Student: A lone tryptophan sits in the binding site of our target, bacterial virulence-associated protein A, and a 93-residue minibinder is modelled against it.

The target sequence is: MARKGMKIGMSPSHPGSFIKTEILDELGLSITKAGAILGVRRATFSDLVHEKTALSPEMALRLEKAFHLKMEMLLQMQAWYDSTKMRKQARKIKIEPFVPA

The starting binder is: SVPGYIEFLQQFMLFKFAINDLFENPEKVEELKKFIKRFYELVKKFTKDEEIIRKAKDVKKIKDYDESVQKLYKILKELQKNFYENAMEERRQ

The two are predicted to dock like this:
Amino acid sequence: MARKGMKIGMSPSHPGSFIKTEILDELGLSITKAGAILGVRRATFSDLVHEKTALSPEMALRLEKAFHLKMEMLLQMQAWYDSTKMRKQARKIKIEPFVPA
Amino acid sequence: SVPGYIEFLQQFMLFKFAINDLFENPEKVEELKKFIKRFYELVKKFTKDEEIIRKAKDVKKIKDYDESVQKLYKILKELQKNFYENAMEERRQ
Repeated sequence: MARKGMKIGMSPSHPGSFIKTEILDELGLSITKAGAILGVRRATFSDLVHEKTALSPEMALRLEKAFHLKMEMLLQMQAWYDSTKMRKQARKIKIEPFVPA
Repeated sequence: SVPGYIEFLQQFMLFKFAINDLFENPEKVEELKKFIKRFYELVKKFTKDEEIIRKAKDVKKIKDYDESVQKLYKILKELQKNFYENAMEERRQ
């Protein structure tokens, strides 16, 4: 009952948008400079920041080494974002539970 | 400072994940009780705002599970605003 009355703020952020807002903007780092720090191509990092690609484990490790954000936390953020997005499309996938005989 | 800011961001997100898990899994009553205690310690670590601290302390007095989870999330958002406002003030100095 109260869960449906619970409103805003449980929406997950994409890890790329989180990094852009909370790290790059706050520290004054360009996408180009951050890409160099992470040892990746600007285009690769830009795609992540603009939510065009999911966070990979390798990129999560690079972010941990560079910025001290735990890799596991970043990957959990991606999983939450992905699962929330999939739940919005749940009606389009019609599968009955497996029931053992 | 940059290291303090990063630590806050990390803890904020981990607690947000935990609150969401408690919201989706209301059978976790004992986990909620343990989390309320840890949440109070988090709040004290990242703010000196006595009203926010008092609200976090008082969550243990709430009997209803869903009300407790809702209050935790509201307080977490207040903590985030308070932390960012202090970080902005520090940078202007």

How do they meet?

Tutor: The binder uses mainly helices 1 and 4. Its Lys16, Phe17 and Asn20 lie against that tryptophan, target Trp80, on a surface that also offers methionines, glutamates and an N-terminal loop. All structures and binding effects here are model predictions, so experiments might disagree. Each trial alters the best binder so far, called the reference, and is compared with it.

Student: Binder Tyr84, on helix 4, hydrogen-bonds to target Glu22. What does Tyr84Lys do?

Tutor: It is predicted to boost binding and enters the reference. Lysine forms a salt bridge with Glu22, and its positive charge probably suits the carboxylate better than a neutral hydroxyl does.

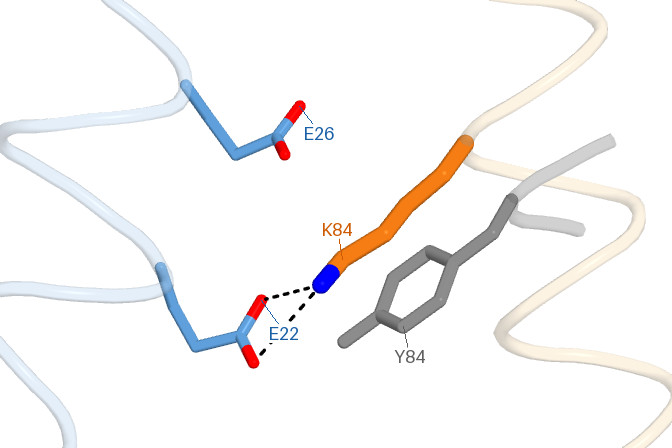
Tyr84Lys beside target Glu22 and Glu26, with the old side chain gray, the new one orange and target residues blue. Only one of the repeated predictions is pictured each time, with dashes for its possible hydrogen bonds; the text follows the consensus of the predictions, so the two can differ.

Student: On helix 1, binder Leu9 rests against target Phe18 and Glu22. How does Leu9Tyr fare?

Tutor: The variant is expected to be a far weaker binder, so leucine stays. Tyrosine keeps both neighbors and adds a hydrogen bond to Glu22, while binder Val69 loses touch with target Met6. The ring may be too bulky here, though the contacts hardly explain so large a drop.

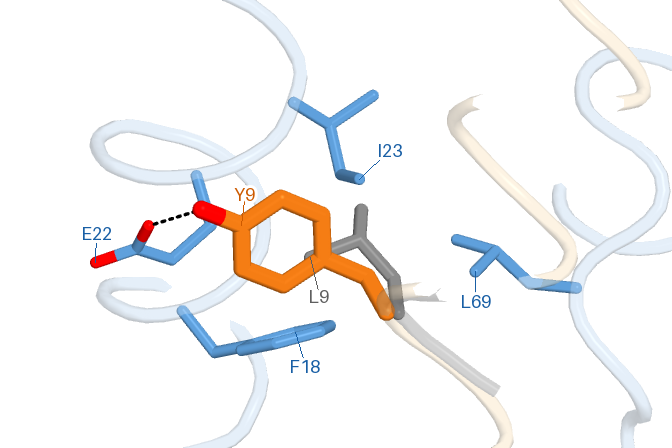
Leu9Tyr among target Phe18, Glu22, Ile23 and Leu69.

Student: What about Asn20Gln + Phe23Tyr, also on helix 1? The asparagine touches target Met10 and Trp80. The phenylalanine touches target Ala2, Met6 and Ile8, and its backbone hydrogen-bonds to Arg3.

Tutor: Together they are predicted to diminish binding and are set aside. Glutamine keeps the same partners. Tyrosine meets target Ala2, Arg3 and Met6 and bonds to the Arg3 backbone, but leaves Ile8. Binder Lys16 also loses its hydrogen bond to the target's Ser11 backbone. Those losses may matter, but either change could be responsible.

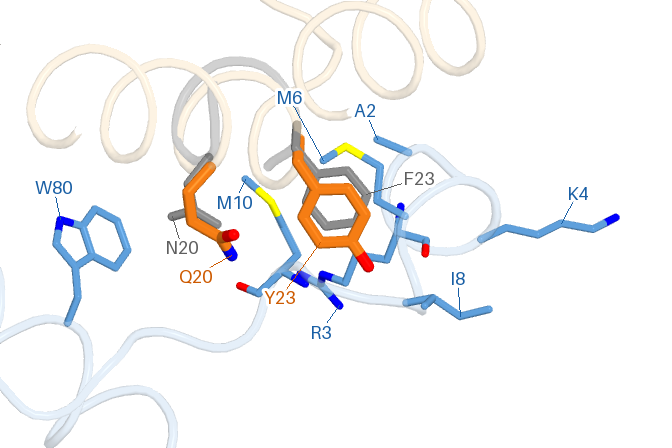
Asn20Gln + Phe23Tyr with target Arg3, Met6, Ile8, Met10 and Trp80.

Student: And Phe23Tyr + Met88Arg? The phenylalanine starts from those same loop contacts, while the methionine, on helix 4, has no lasting target partner.

Tutor: This pair is expected to make a stronger binder, and both are carried forward. Arginine lies against target Glu26 and forms a salt bridge with it, while tyrosine touches target Arg3, Gly5 and Ile8. The added charge pair is a plausible reason, although neither change is tested alone.

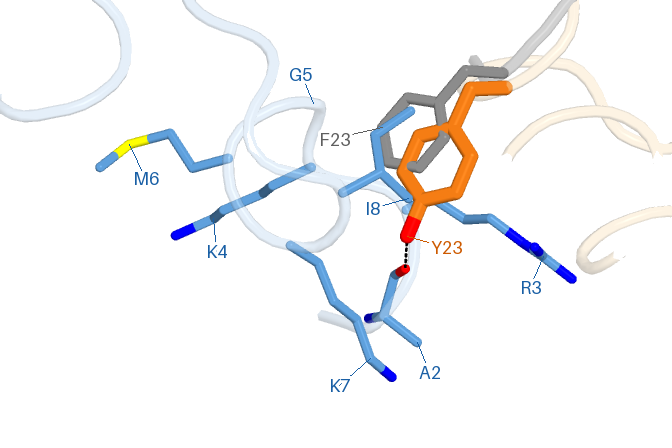
Phe23Tyr along target residues Ala2 through Ile8.

Student: Binder Ile6, on helix 1, sits against His68 and Leu69 in a target loop. What happens with Ile6Tyr?

Tutor: A weaker binder is expected, and isoleucine remains. The ring reaches target Ile23, Leu27, Phe67 and His68 but gives up Leu69. Fit against this loop may count for more than extra neighbors.

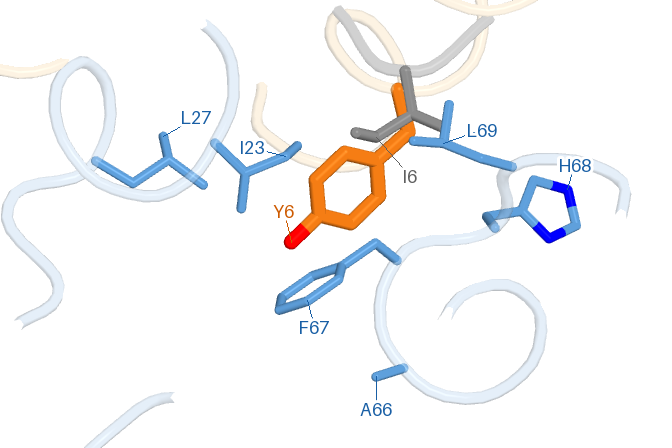
Ile6Tyr with target Ile23, Leu27, Phe67, His68 and Leu69.

Student: How about Met13Gln + Gln70Lys? The methionine, on helix 1, contacts target Phe18, Met73 and Met77, and the glutamine, on helix 4, contacts target Ile8.

Tutor: Predicted binding is about the same, so the reference stands. Binder Gln13 keeps the two methionines but loses Phe18, and binder Lys70 still touches Ile8. Both changes may be tolerated, or their effects may cancel.

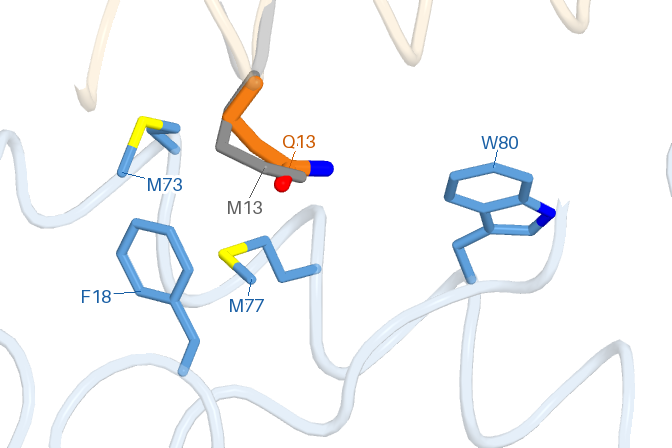
Met13Gln near target Phe18, Met73, Met77 and Trp80.

Student: Binder Gln10, on helix 1, touches target Leu69, Lys70 and Met73 and hydrogen-bonds to that lysine's backbone. What does Gln10Asn give?

Tutor: The change is predicted to boost binding and is kept. Asparagine lets go of Met73 but bonds to the backbones of both target His68 and Lys70. Being one carbon shorter probably places its amide better against the loop.

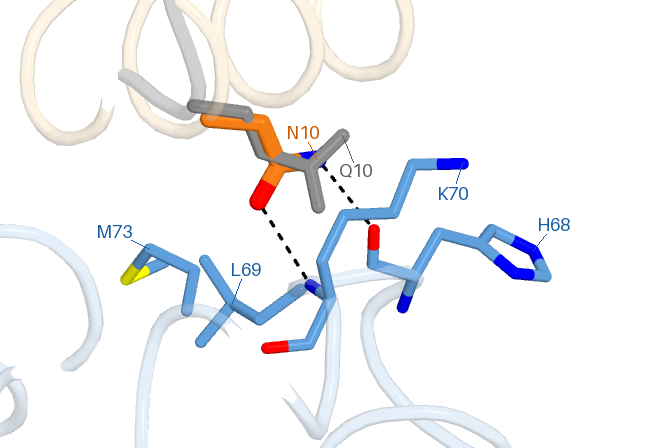
Gln10Asn beside target His68, Leu69, Lys70 and Met73.

Student: With binder Ile6 still against target His68 and Leu69, what about Ile6Leu?

Tutor: It is predicted to diminish binding and is dropped. Leucine touches only target Phe67. The two side chains are equal in size, so the position of the branch seems to matter.

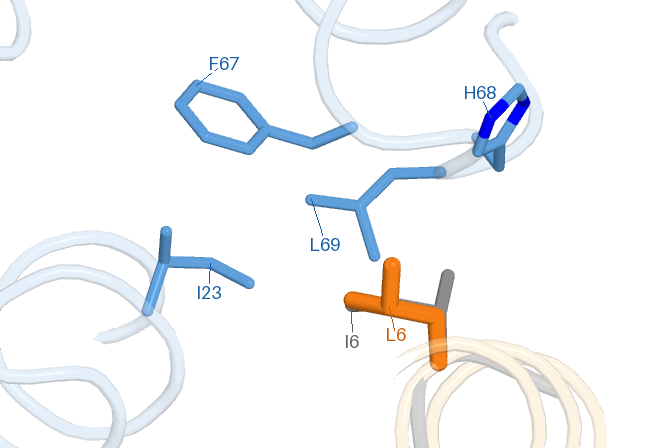
Ile6Leu with target Ile23, Phe67, His68 and Leu69.

Student: In Val2Ile + Gln70Ala, the valine, early in helix 1, contacts target Leu27, and the glutamine only grazes target Gly5. What is the result?

Tutor: Binding is expected to be essentially unchanged, and the pair is not adopted. Isoleucine still meets Leu27, and alanine just brushes target Ile8. Binder Lys16 gains a bond to the target's Ser11 backbone, with no evident benefit.

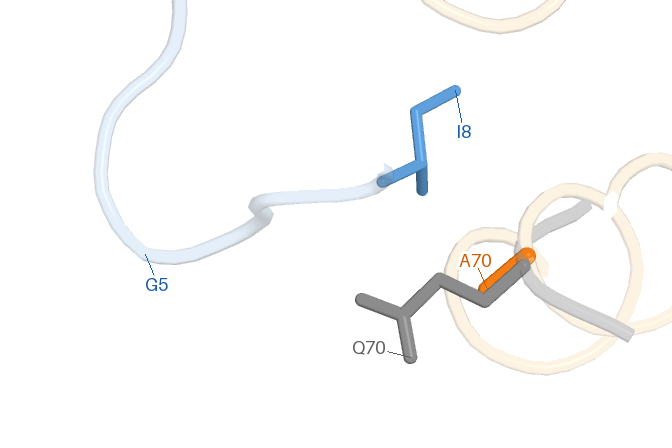
Gln70Ala near target Gly5 and Ile8.

Student: What of Gln70Ala + Ala87Phe? The glutamine again just skims target Gly5, and binder Ala87, on helix 4, makes no consistent target contact.

Tutor: This design is expected to be a stronger binder and becomes the reference. Phenylalanine settles against target Glu26 and Leu27, while the new alanine lightly touches target Met6 and Ile8. The bond from binder Lys16 to target Ser11 appears again, and binder Arg91 loses its salt bridge and hydrogen bond to Glu26. Surface buried by the ring may explain the gain, but that change is never tested alone.

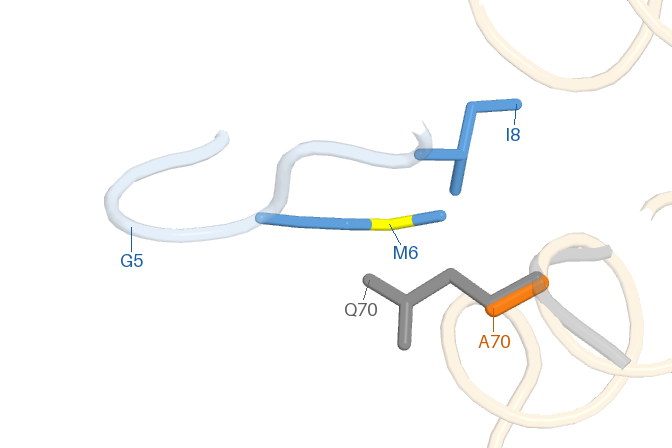
Gln70Ala near target Gly5, Met6 and Ile8.

Student: Binder Tyr5, on helix 1, lies against target Glu22 and Glu26, bonding to the side chain and backbone of Glu22. Binder Gln80, on helix 4, scarcely reaches Glu22. How does Tyr5Leu + Gln80His compare?

Tutor: It comes out about level in predicted binding, so neither is kept. Leucine makes only faint contacts, but histidine hydrogen-bonds to Glu22, and binder Lys84 adds a salt bridge to Glu26. These may offset the lost tyrosine bonds.

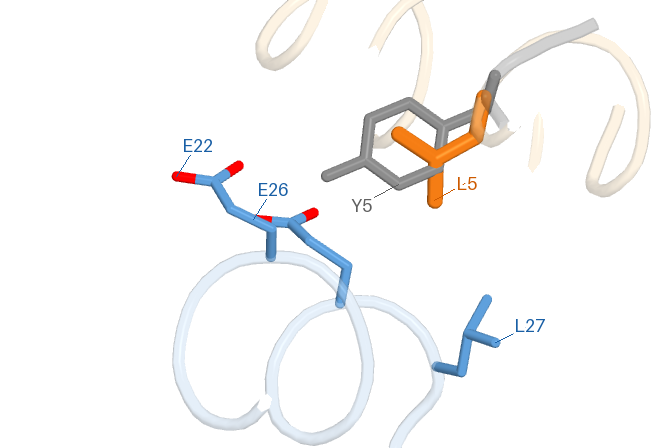
Tyr5Leu beside target Glu22, Glu26 and Leu27.

Student: Binder Tyr73, on helix 4, leans on target Ile8 and Met10. What does Tyr73Val do?

Tutor: Little difference in binding is predicted, and tyrosine stays. Valine keeps both contacts, though binder Lys16 loses its bond to target Ser11. A small nonpolar side chain apparently suffices here.

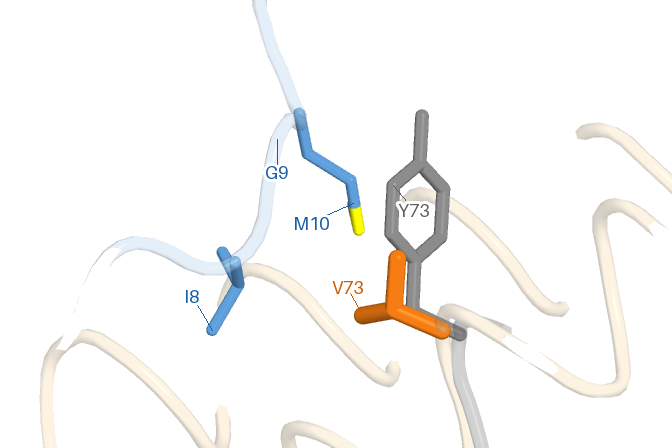
Tyr73Val with target Ile8, Gly9 and Met10.

Student: And Leu22Gly, where the binder's helix 1 leucine has no persistent contact with the target?

Tutor: That is predicted to diminish binding, so leucine is retained. Glycine has no regular partner either, so contacts do not explain the result. Its flexibility and missing side chain may destabilize the binder's helix.

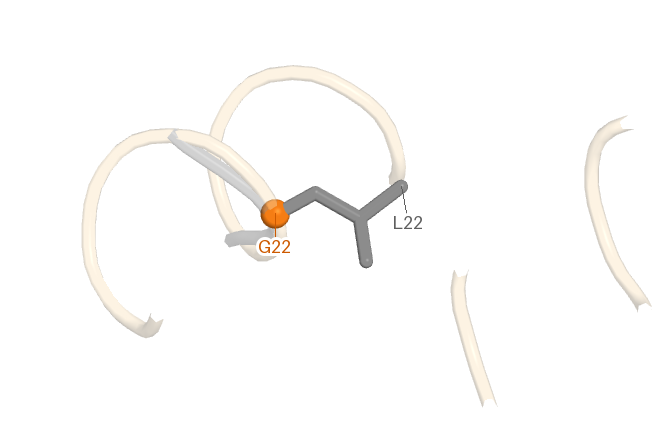
Leu22Gly, with no target residue close enough to be drawn.

Student: Binder Tyr23 now touches target Met6 and Ile8, with hydrogen bonds to Arg3 and the Met6 backbone. What about Tyr23Trp?

Tutor: A comparable binder is expected, and the reference holds. Tryptophan loses the Met6 bond, keeps its backbone bond to Arg3 and lies against all three residues. This loop seems to accommodate either ring.

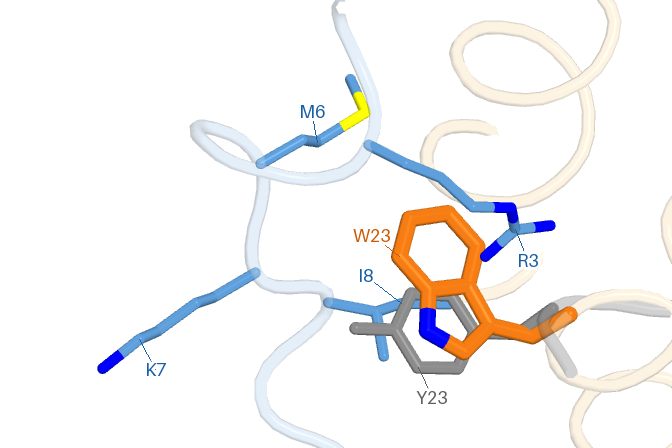
Tyr23Trp beside target Arg3, Met6, Lys7 and Ile8.

Student: Binder Leu14, on helix 1, contacts target Met73. How does Leu14Glu turn out?

Tutor: Predicted binding hardly moves, so the change is left out. Glutamate trades Met73 for a salt bridge with target Lys70, perhaps an even exchange.

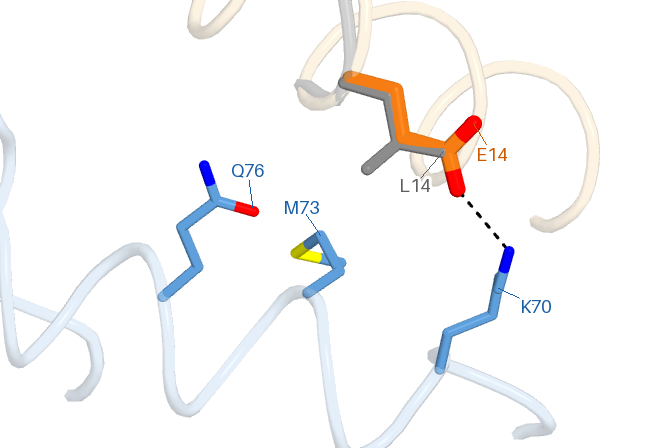
Leu14Glu near target Lys70, Met73 and Gln76.

Student: What about Leu14Phe + Asp66Ala? The leucine again starts on target Met73, while the aspartate, on helix 4, touches target Met6 and forms a salt bridge with target Arg3.

Tutor: The pair is expected to bind about as well as the reference, which stays. Phenylalanine contacts target Lys70 and Met73, while alanine loses the bridge and only brushes Met6. A gain could be masking a loss, or both could matter little.

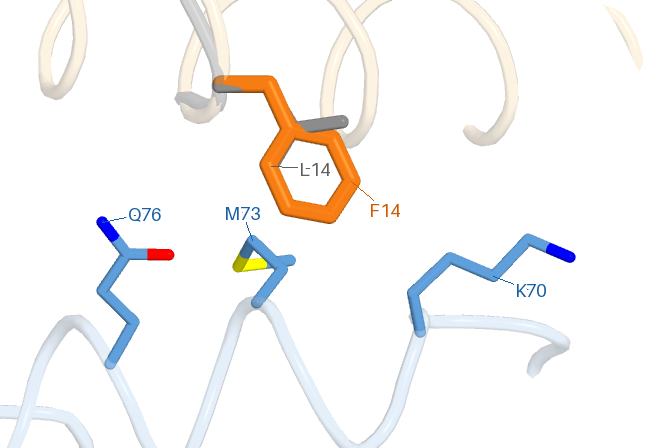
Leu14Phe near target Lys70, Met73 and Gln76.

Student: And Ile6Gln, replacing the isoleucine that rests on target His68 and Leu69?

Tutor: It is expected to give a weaker binder and is not kept. Glutamine touches His68 and bonds to the target's Phe67 backbone. Like tyrosine and leucine here, it loses Leu69, which may be their shared weakness.

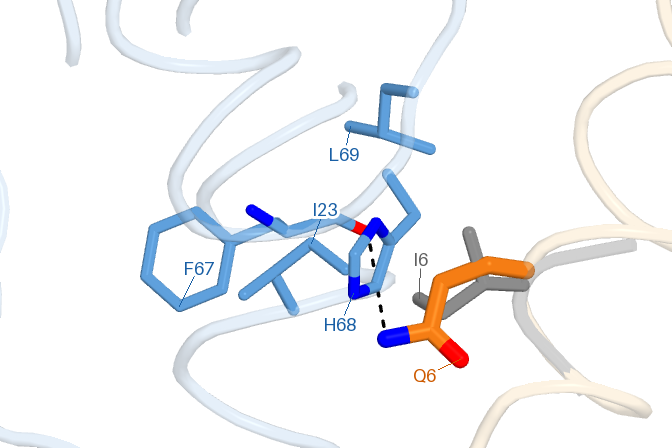
Ile6Gln with target Ile23, Phe67, His68 and Leu69.

Student: Which design ranks best overall?

Tutor: The one carrying Gln10Asn + Phe23Tyr + Gln70Ala + Tyr84Lys + Ala87Phe + Met88Arg, which is expected to be a far stronger binder than the start.

Its sequence is: SVPGYIEFLNQFMLFKFAINDLYENPEKVEELKKFIKRFYELVKKFTKDEEIIRKAKDVKKIKDYDESVAKLYKILKELQKNFKENFREERRQ

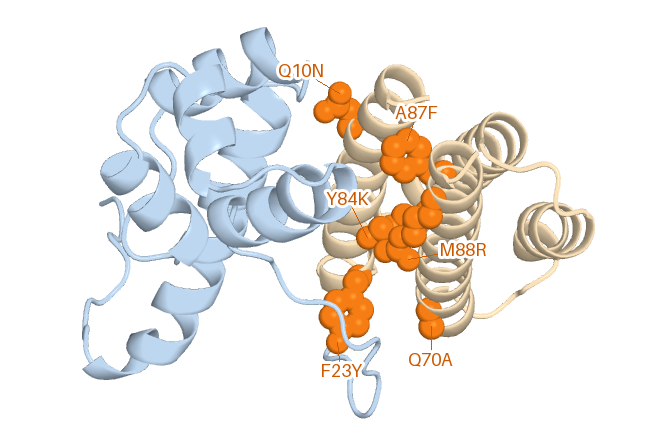
The final complex, with the target pale blue, the binder pale orange and side chains that differ from the start as orange spheres.

Student: So what does this target want from a binder?

Tutor: On binder helix 1, the predictions favor a close fit: isoleucine at 6 against target His68 and Leu69, leucine at 9 against target Phe18, and a short amide at 10 bonding to the target's loop backbone. Binder Met13 and Phe17 cover target Met73 and Met77, with Phe17 also reaching Trp80, though no trial tests that phenylalanine.

On helix 4, they favor a positive charge at 84 facing target Glu22. Arginine at 88 by target Glu26 and an aromatic ring at 87 over target Leu27 also look useful, on the evidence of paired changes. The target's N-terminal loop accepts tyrosine or tryptophan at binder position 23 and tyrosine or valine at 73, and binder position 14 is similarly tolerant.

They argue most strongly against tyrosine at binder position 9, and also against tyrosine, leucine or glutamine at 6, glycine at 22, and the pairing Asn20Gln + Phe23Tyr.